# Side-chain swaps in a helical minibinder against the LexA repressor

An arginine in a loop near the C-terminus marked one edge of the binding site on the target, the LexA repressor from Pseudomonadota. Its side chain offered both a positive tip and a long hydrocarbon stem, while much of the remaining site consisted of nonpolar strand residues. All structures and changes in binding described here came from computational prediction, and none was measured in the laboratory.

Target sequence: MQTRKPINIPVVAAPMQESDTAETSCSNSEIVALMVLGDSMAPEFIEGEILVIETGAPATDGLFVIGSADGEFIFRQLKRDDQGGWWLHALNPAYPDIAIAGPDTIKGVVTHKKRPGSRKSVKYYVPH

Starting binder sequence: NPEEEEYLRIFERTLEWTERMIEEKRADPSLSDKRRRAEVRQYEGARDWLKKEVAFYREELANQ

This is the structural model for those sequences.
Amino acid sequence: MQTRKPINIPVVAAPMQESDTAETSCSNSEIVALMVLGDSMAPEFIEGEILVIETGAPATDGLFVIGSADGEFIFRQLKRDDQGGWWLHALNPAYPDIAIAGPDTIKGVVTHKKRPGSRKSVKYYVPH
Amino acid sequence: NPEEEEYLRIFERTLEWTERMIEEKRADPSLSDKRRRAEVRQYEGARDWLKKEVAFYREELANQ
């Protein structure tokens, strides 16, 4: 089974090489797009669908998120267990949950999805 | 259509970031050749589909 990451979009903050220091006054959220790759979030998310992601948005239990695992970005559902642990959960049960340190490690929150080349197939995953 | 204009902006911004990442990864001396090739290939895949989406929305807006 090949495991493919569902993201190909860099979430690194706008690279400000000059000020190697922190950016200026605000940590801005940016809206970016990702394509679903592979089947780790099937059947709800199918390869080829486009995710619209708010980077820097606060992540809470149950949201669909872009996290980091093994130095790679990965699309999962954020889950908190009853012992206070945090996990990246794949909707496809063939993929194991991945423990993470907490929601501060999340890179972005999926706000909605759409099909390529269409504005009609929009489904939201956050209040709007 | 303001919704299509918003998607075009999102895809164009994402494409710009993707192209910048490709250049940064190609020039990064701290990556092994294997890691560099894998990361560049991943961003190039994203660039290709982003170009298709940008072209789609540019054509849609031009026909209005």
């Amino acid at each position: 089974m090949q495991t493919r990451k569902p993201i190909n979009i860099p979430v690194v903050a706008a690279p400000m090489q000059e000020s190697d220091t922190a950016e200026t006054s605000c940590s801005n959220s940016e809206i970016v797009a990702l394509m679903v790759l592979g089947d780790s979030m099937a059947p709800e998310f199918i390869e080829g669908e486009i995710l619209v992601i708010e980077t820097g948005a606060p992540a809470t239990d149950g949201l669909f998120v872009i996290g980091s695992a093994d130095g790679e970005f990965i699309f999962r559902q954020l889950k908190r267990d009853d012992q206070g642990g945090w996990w990246l959960h794949a909707l496809n049960p063939a993929y194991p949950d991945i423990a993470i340190a907490g929601p501060d490690t999340i890179k972005g929150v999926v706000t909605h999805k759409k099909r390529p080349g269409s504005r009609k197939s929009v489904k939201y995953y956050v209040p709007h | 259509n303001p919704e299509e204009e918003e998607y075009l902006r999102i895809f164009e911004r994402t494409l710009e970031w993707t192209e910048r990442m490709i250049e940064e990864k190609r020039a990064d001396p701290s990556l092994s050749d294997k890691r560099r090739r894998a990361e560049v290939r991943q961003y190039e895949g994203a660039r290709d589909w982003l170009k298709k989406e940008v072209a789609f929305y540019r054509e849609e807006l031009a026909n209005q």

The 64-residue binder met the site with two helices. Helix 1 lay along target residues E30 to A33, and helix 2 covered target L34, M35, I50 and the loop leading to that arginine, R119. Each round altered the baseline, meaning the best design up to that point, and was compared with it.

Round 1. The swap was E to D at position 53, in helix 2, where the glutamate had rested against target I50 and P116 and hydrogen-bonded to the G117 backbone. Once it was introduced, the predicted interaction weakened sharply, and the starting design remained the baseline. The variant could not be placed reliably on the target. Aspartate keeps the charge but is one methylene shorter, so it probably could not reach the loop backbone.

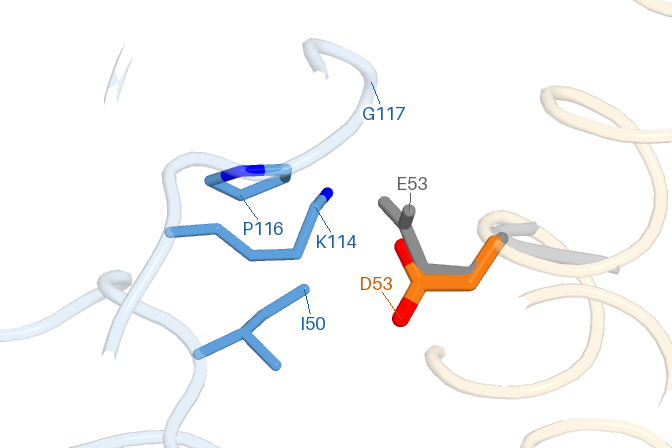
E to D at position 53, laid onto the earlier pose, with the old side chain gray, the new one orange and target I50, K114, P116 and G117 blue. These views use one predicted model apiece and draw its polar contacts as dashes; the text follows the consensus of the predictions, so the two can differ.

Round 2. In helix 1, the swap T to V at position 14 replaced a residue hydrogen-bonded to the backbone of target A33. The variant was expected to bind far more weakly than the baseline and was dropped. No dependable binding geometry emerged. Valine is about the size of threonine but has a methyl in place of the hydroxyl, which suggested that the hydrogen bond mattered.

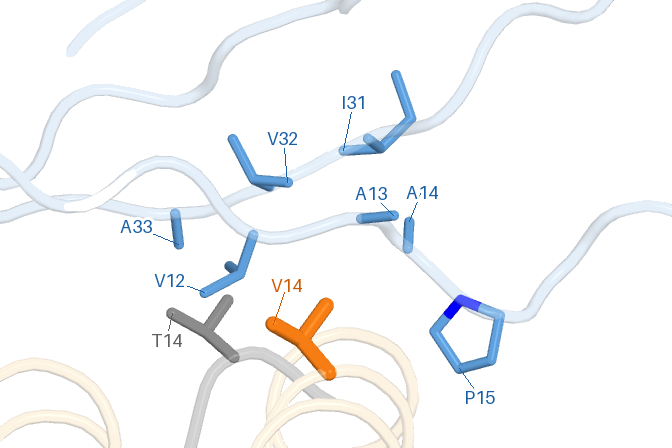
T to V at position 14, with target I31, V32, A33 and the V12 to P15 loop.

Round 3. Two swaps came together, I to W at position 10 and A to T at position 46. Binder I10 had lain against target I31 and V32, while A46 had no regular partner. Applied to the baseline, the pair strongly disfavored predicted binding and was not kept. The complex had no well-defined arrangement. Tryptophan may have crowded the strand, or branched threonine may have suited helix 2 poorly, but their effects could not be separated.

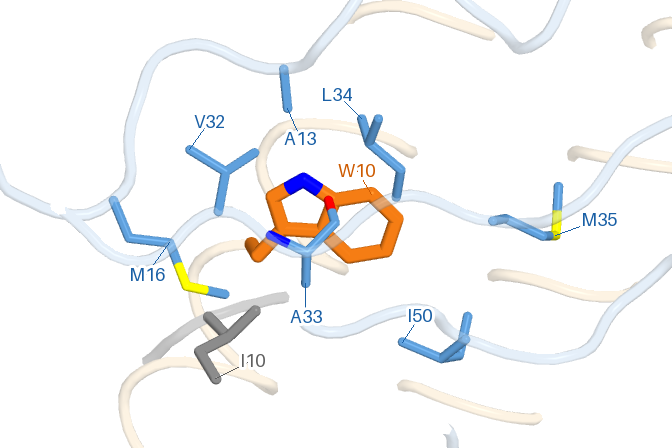
I to W at position 10, with target V32, A33, L34, M35 and I50.

Round 4. The swap E to R at position 53 replaced the glutamate that met target I50, P116 and G117. The predicted outcome was a large loss of affinity, so the baseline stood. The binder's placement was too uncertain to assign contacts. Arginine is longer and oppositely charged, and it plausibly fitted badly beside the positive K114 of the target.

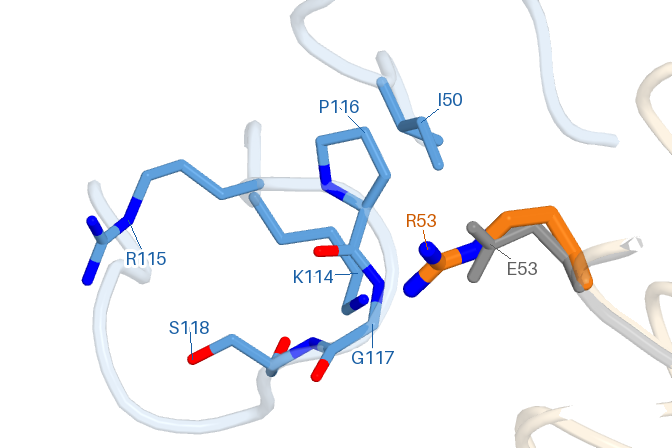
E to R at position 53, laid onto the earlier pose, with target I50 and K114 to S118.

Round 5. Near the start of helix 1, the swap was E to D at position 4. The glutamate had leaned on target R119 and formed a salt bridge with it. This variant was a stronger predicted binder than the baseline and replaced it. D4 retained the salt bridge. A shorter acid may have paired with the arginine at less cost in flexibility, although the contacts alone did not explain the gain.

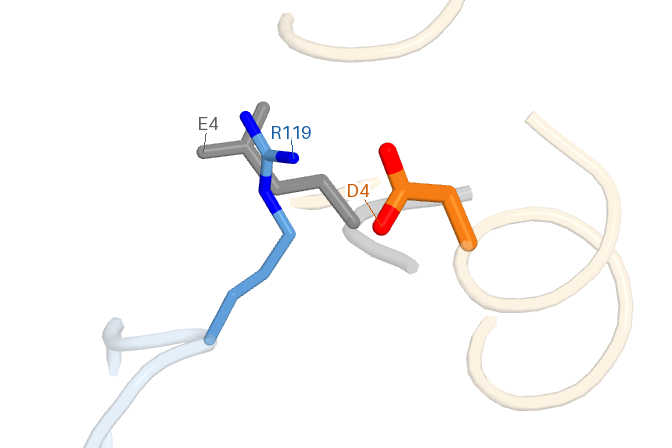
E to D at position 4, with target R119.

Round 6. The swaps were W to K at position 17 and Q to A at position 42. In the baseline, W17 had covered target V12, A14 and P15, and Q42 had touched target P10. Once both were introduced, the modelled interaction strengthened, and both were carried forward. K17 lay against target P15 and V32 and formed a salt bridge with E30, A42 only grazed target I9, and binder E60 lost a salt bridge to R119. Less bulk beside this stretch of the target may have helped, but neither swap could be credited alone.

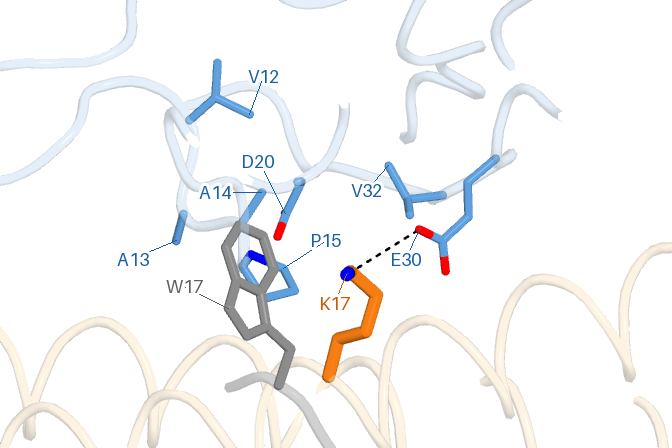
W to K at position 17, with target V12, A14, P15, E30 and V32.

Round 7. The swap E to L at position 24, in helix 1, replaced a residue hydrogen-bonded to target Q17. Much weaker binding than the baseline was expected of this variant, and it was set aside. L24 found no consistent partner, and the binder adopted a different pose. Leucine's side chain cannot hydrogen-bond, so a polar link that helped orient the helix may have been lost.

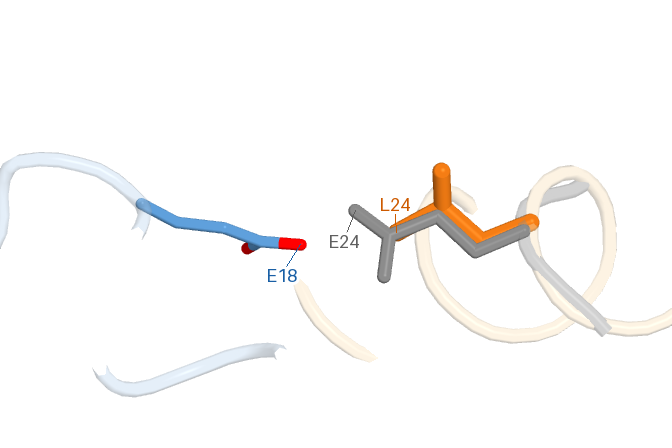
E to L at position 24, with the old binder laid onto the new pose and target E18 drawn.

Round 8. The swap was T to Y at position 14, whose hydroxyl had bonded to the target A33 backbone. Applied to the baseline, it heavily disfavored computed binding and was discarded. The prediction did not settle on a complex. Tyrosine also has a hydroxyl, but carries it beyond a large ring, probably too far out for a helix lying so close to the strand.

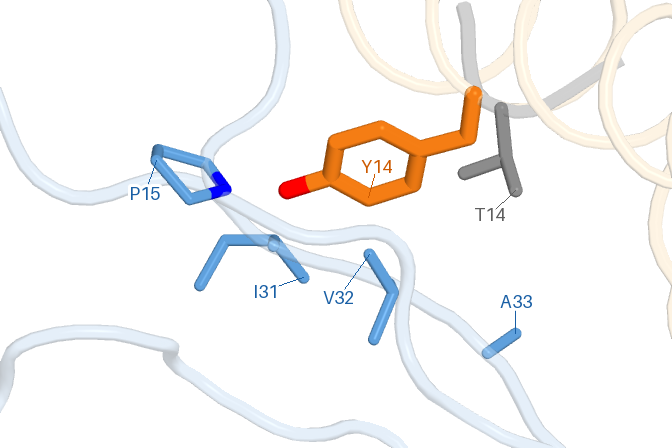
T to Y at position 14, with target P15, I31, V32 and A33.

Round 9. The swap Y to L at position 7, in helix 1, replaced a side chain that had hydrogen-bonded to target H112 and pressed against H112 and K114. The predicted outcome was a steep fall in affinity, and tyrosine was retained. L7 only brushed target V52 and H112, although binder Y57 gained packing against K114. Leucine apparently lacked the reach, flat face and hydroxyl that suited these strand residues.

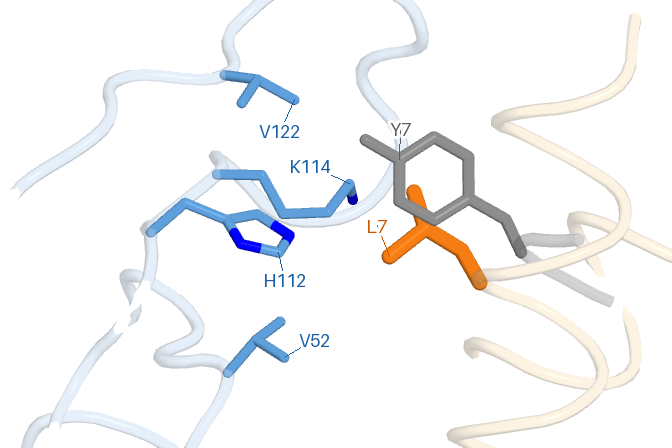
Y to L at position 7, with target V52, H112, K114 and V122.

Round 10. This round combined T to V at position 18 with E to Q at position 53. Binder T18 had made no lasting contact, whereas E53 had met target I50, P116 and G117 and, in this baseline, formed a salt bridge with K114. The variant was a far weaker predicted binder than the baseline and was dropped. Its position on the target was unresolved. Neutralizing E53 was a plausible cause, though a contribution from V18 could not be excluded.

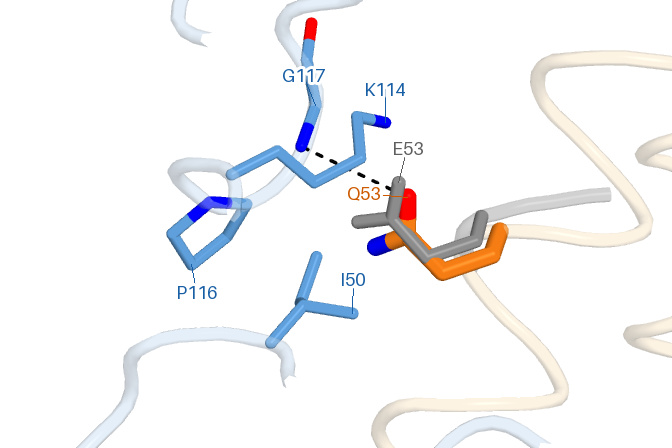
E to Q at position 53, with target I50, K114, P116 and G117.

Round 11. In helix 2, the swap was R to E at position 35, where arginine had touched target I7 and formed a salt bridge with E72. Once it was introduced, the predicted interaction persisted at about the same strength, and the baseline was unchanged. E35 had no stable contact, but the binder shifted, and its Y43 gained a hydrogen bond to the target P10 backbone and packing against V11. These contacts may have offset the lost salt bridge.

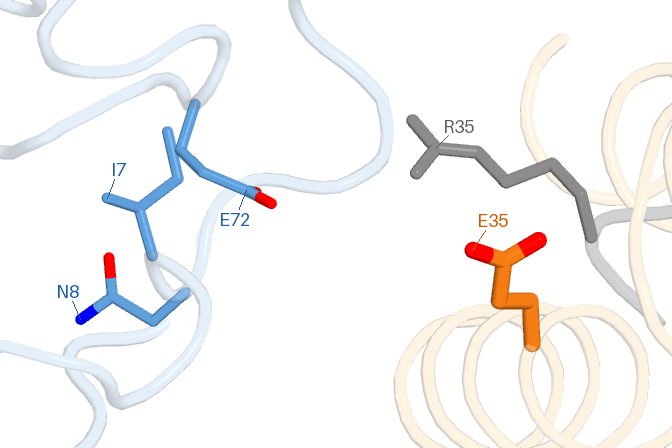
R to E at position 35, with target I7, N8 and E72.

Round 12. The swaps were A to V at position 38 and A to W at position 46, both in helix 2. A38 had no regular partner, and A46 had just reached target A13. The variant was expected to show far weaker binding than the baseline and was not adopted. V38 stayed unengaged, while W46 hydrogen-bonded to the target P10 backbone and lay against V11, L34, M35 and L37. Binder E60 regained its salt bridge to R119, but D4 lost packing against R119, as did F56 against S118 and R119. The large ring may have levered the binder off that loop, though its effect was not isolated.

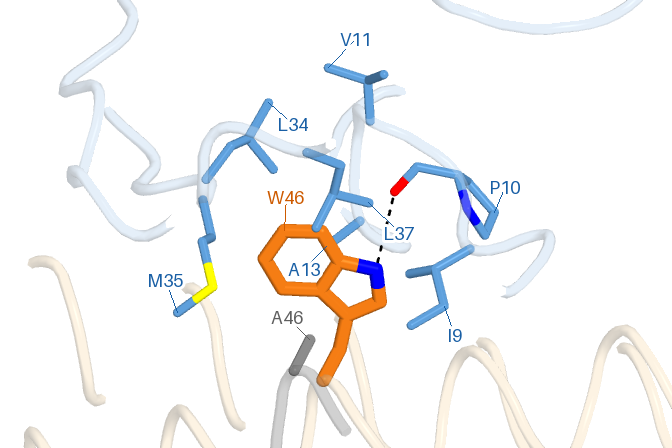
A to W at position 46, with target P10, V11, A13, L34, M35 and L37.

Round 13. The swap E to F at position 53 replaced the acid that engaged target I50, K114, P116 and G117. Applied to the baseline, it strongly disfavored modelled binding and was rejected. The binder sat differently, with F53 against target M35. Together with the earlier swaps here, this suggested that the site needed both the length and the negative charge of glutamate.

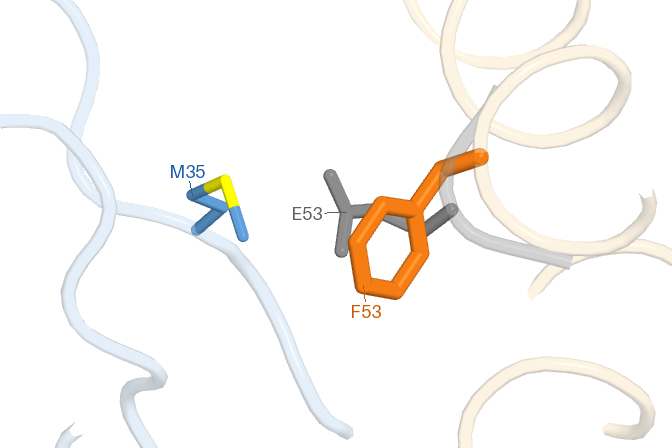
E to F at position 53, with the old binder laid onto the new pose and target M35 drawn.

Round 14. The swap was A to L at position 46, where alanine had lightly touched target A13. The predicted outcome was a large loss of affinity, and alanine stayed. L46 packed against A13 and binder E60 formed a salt bridge with R119, but binder F56 lost contact with target S118. A larger side chain may have hindered the seating of helix 2, although these modest changes did not fully explain the drop.

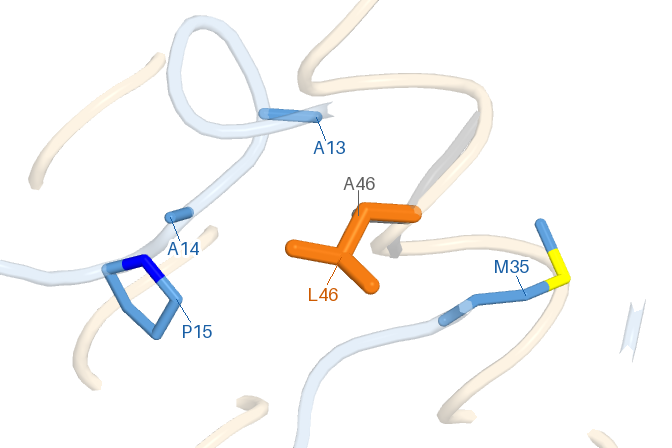
A to L at position 46, with target A13, A14, P15 and M35.

Round 15. The swap T to W at position 18 changed a helix 1 residue with no persistent target contact. This variant was computed to be a much weaker binder than the baseline and was abandoned. No trustworthy pose was obtained, so contacts offered no explanation. The indole may have collided with the target or disturbed the packing between the binder's helices.

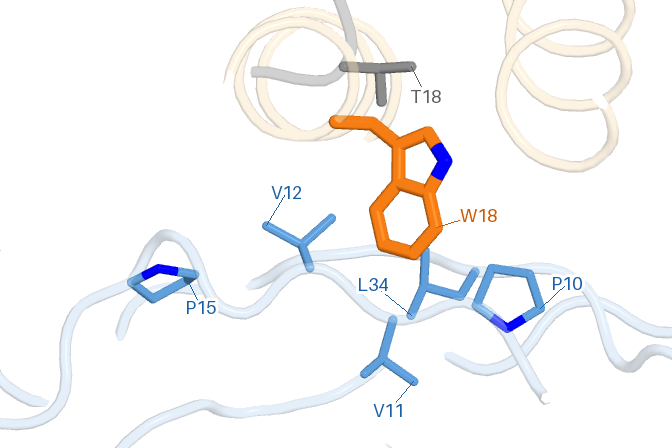
T to W at position 18, with target P10, V11, V12, P15 and L34.

Round 16. Near the end of helix 2, the swap was E to V at position 60, where glutamate had rested against target R119. Once it was introduced, the predicted interaction strengthened, and the variant became the baseline. V60 also lay against R119, while binder D4 lost its packing there but kept its salt bridge. The glutamate had not been forming a salt bridge in the preceding baseline, so a compact nonpolar group may have better suited the arginine's stem.

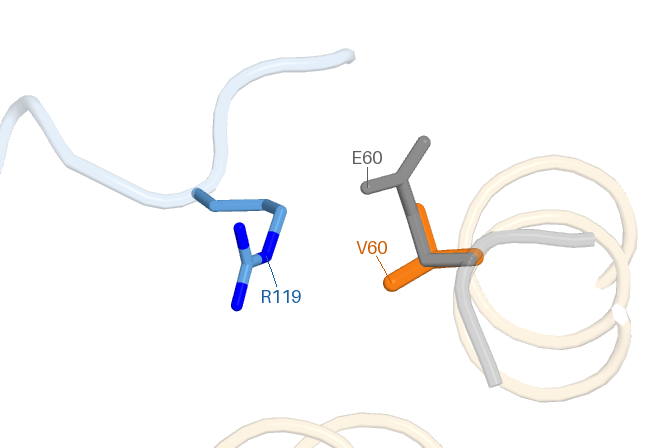
E to V at position 60, with target R119.

Round 17. The swap K to L at position 17 replaced the lysine that touched target P15 and V32 and paired with E30. The variant was expected to bind on par with the baseline, which kept its lysine. L17 only skimmed E30 and V32, and binder R13 lost its hydrogen bond to the target I31 backbone. The lysine's salt bridge therefore seemed dispensable, though the contacts did not show what made up for these losses.

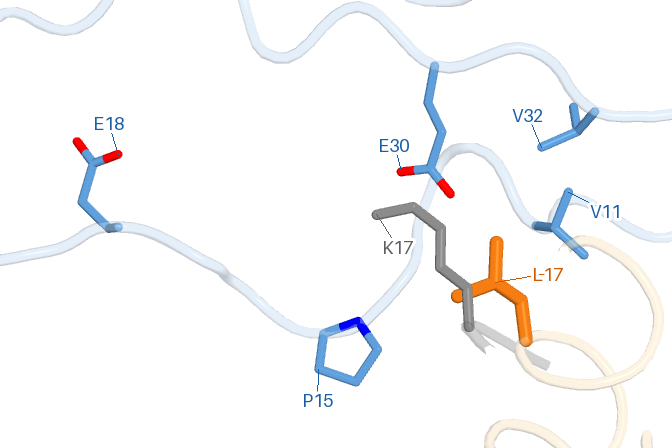
K to L at position 17, with target P15, E30 and V32.

Round 18. The swap was I to V at position 10, where isoleucine had sat against target I31 and V32. Applied to the baseline, it was roughly neutral for predicted binding, and isoleucine was retained. V10 touched the same two residues. Valine is also branched and nonpolar, and being one carbon smaller apparently cost little.

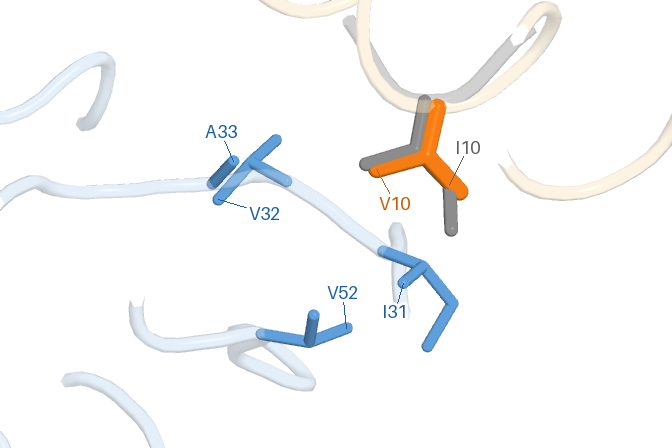
I to V at position 10, with target I31, V32, A33 and V52.

The best design overall came from round 16. It carried E to D at position 4, W to K at position 17, Q to A at position 42 and E to V at position 60. Its predicted binding was far better than that of the start, and its interface was modelled with confidence.

Final binder sequence: NPEDEEYLRIFERTLEKTERMIEEKRADPSLSDKRRRAEVRAYEGARDWLKKEVAFYREVLANQ

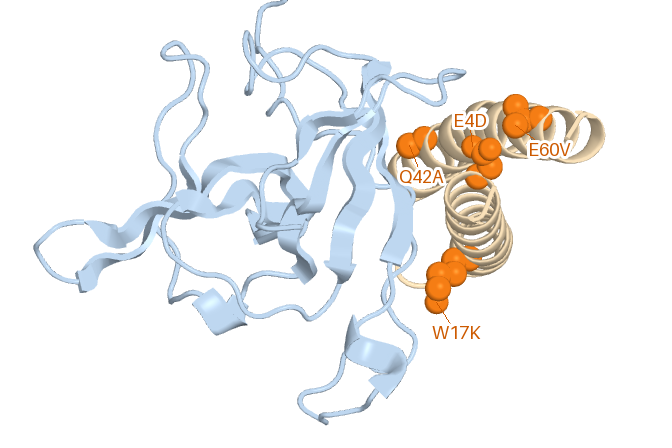
The whole final complex, with the target pale blue, the binder pale orange and the side chains that differ from the start as orange spheres.

The predictions favored a binder with three closely fitted polar side chains. Position 53 called for glutamate, long enough to reach the target G117 backbone and negative beside K114. Position 14 called for the small hydroxyl-bearing threonine at the A33 backbone, and position 7 for tyrosine against H112 and K114. Between them, binder F11 and W49 covered the nonpolar surface around target A33 and I50, although neither was varied, and either isoleucine or valine served at position 10.

Around target R119, the predictions favored a short acid at position 4 and a small nonpolar residue at position 60, with binder F56 resting on the same loop. Positions 17 and 35 were more forgiving, as each gave up a salt bridge with little predicted change. The swaps to avoid were those that altered the reach or chemistry of positions 7, 14 and 53, removed the polar group at position 24, or added bulk at positions 18 and 46, where having few target contacts did not appear to mean having room to spare.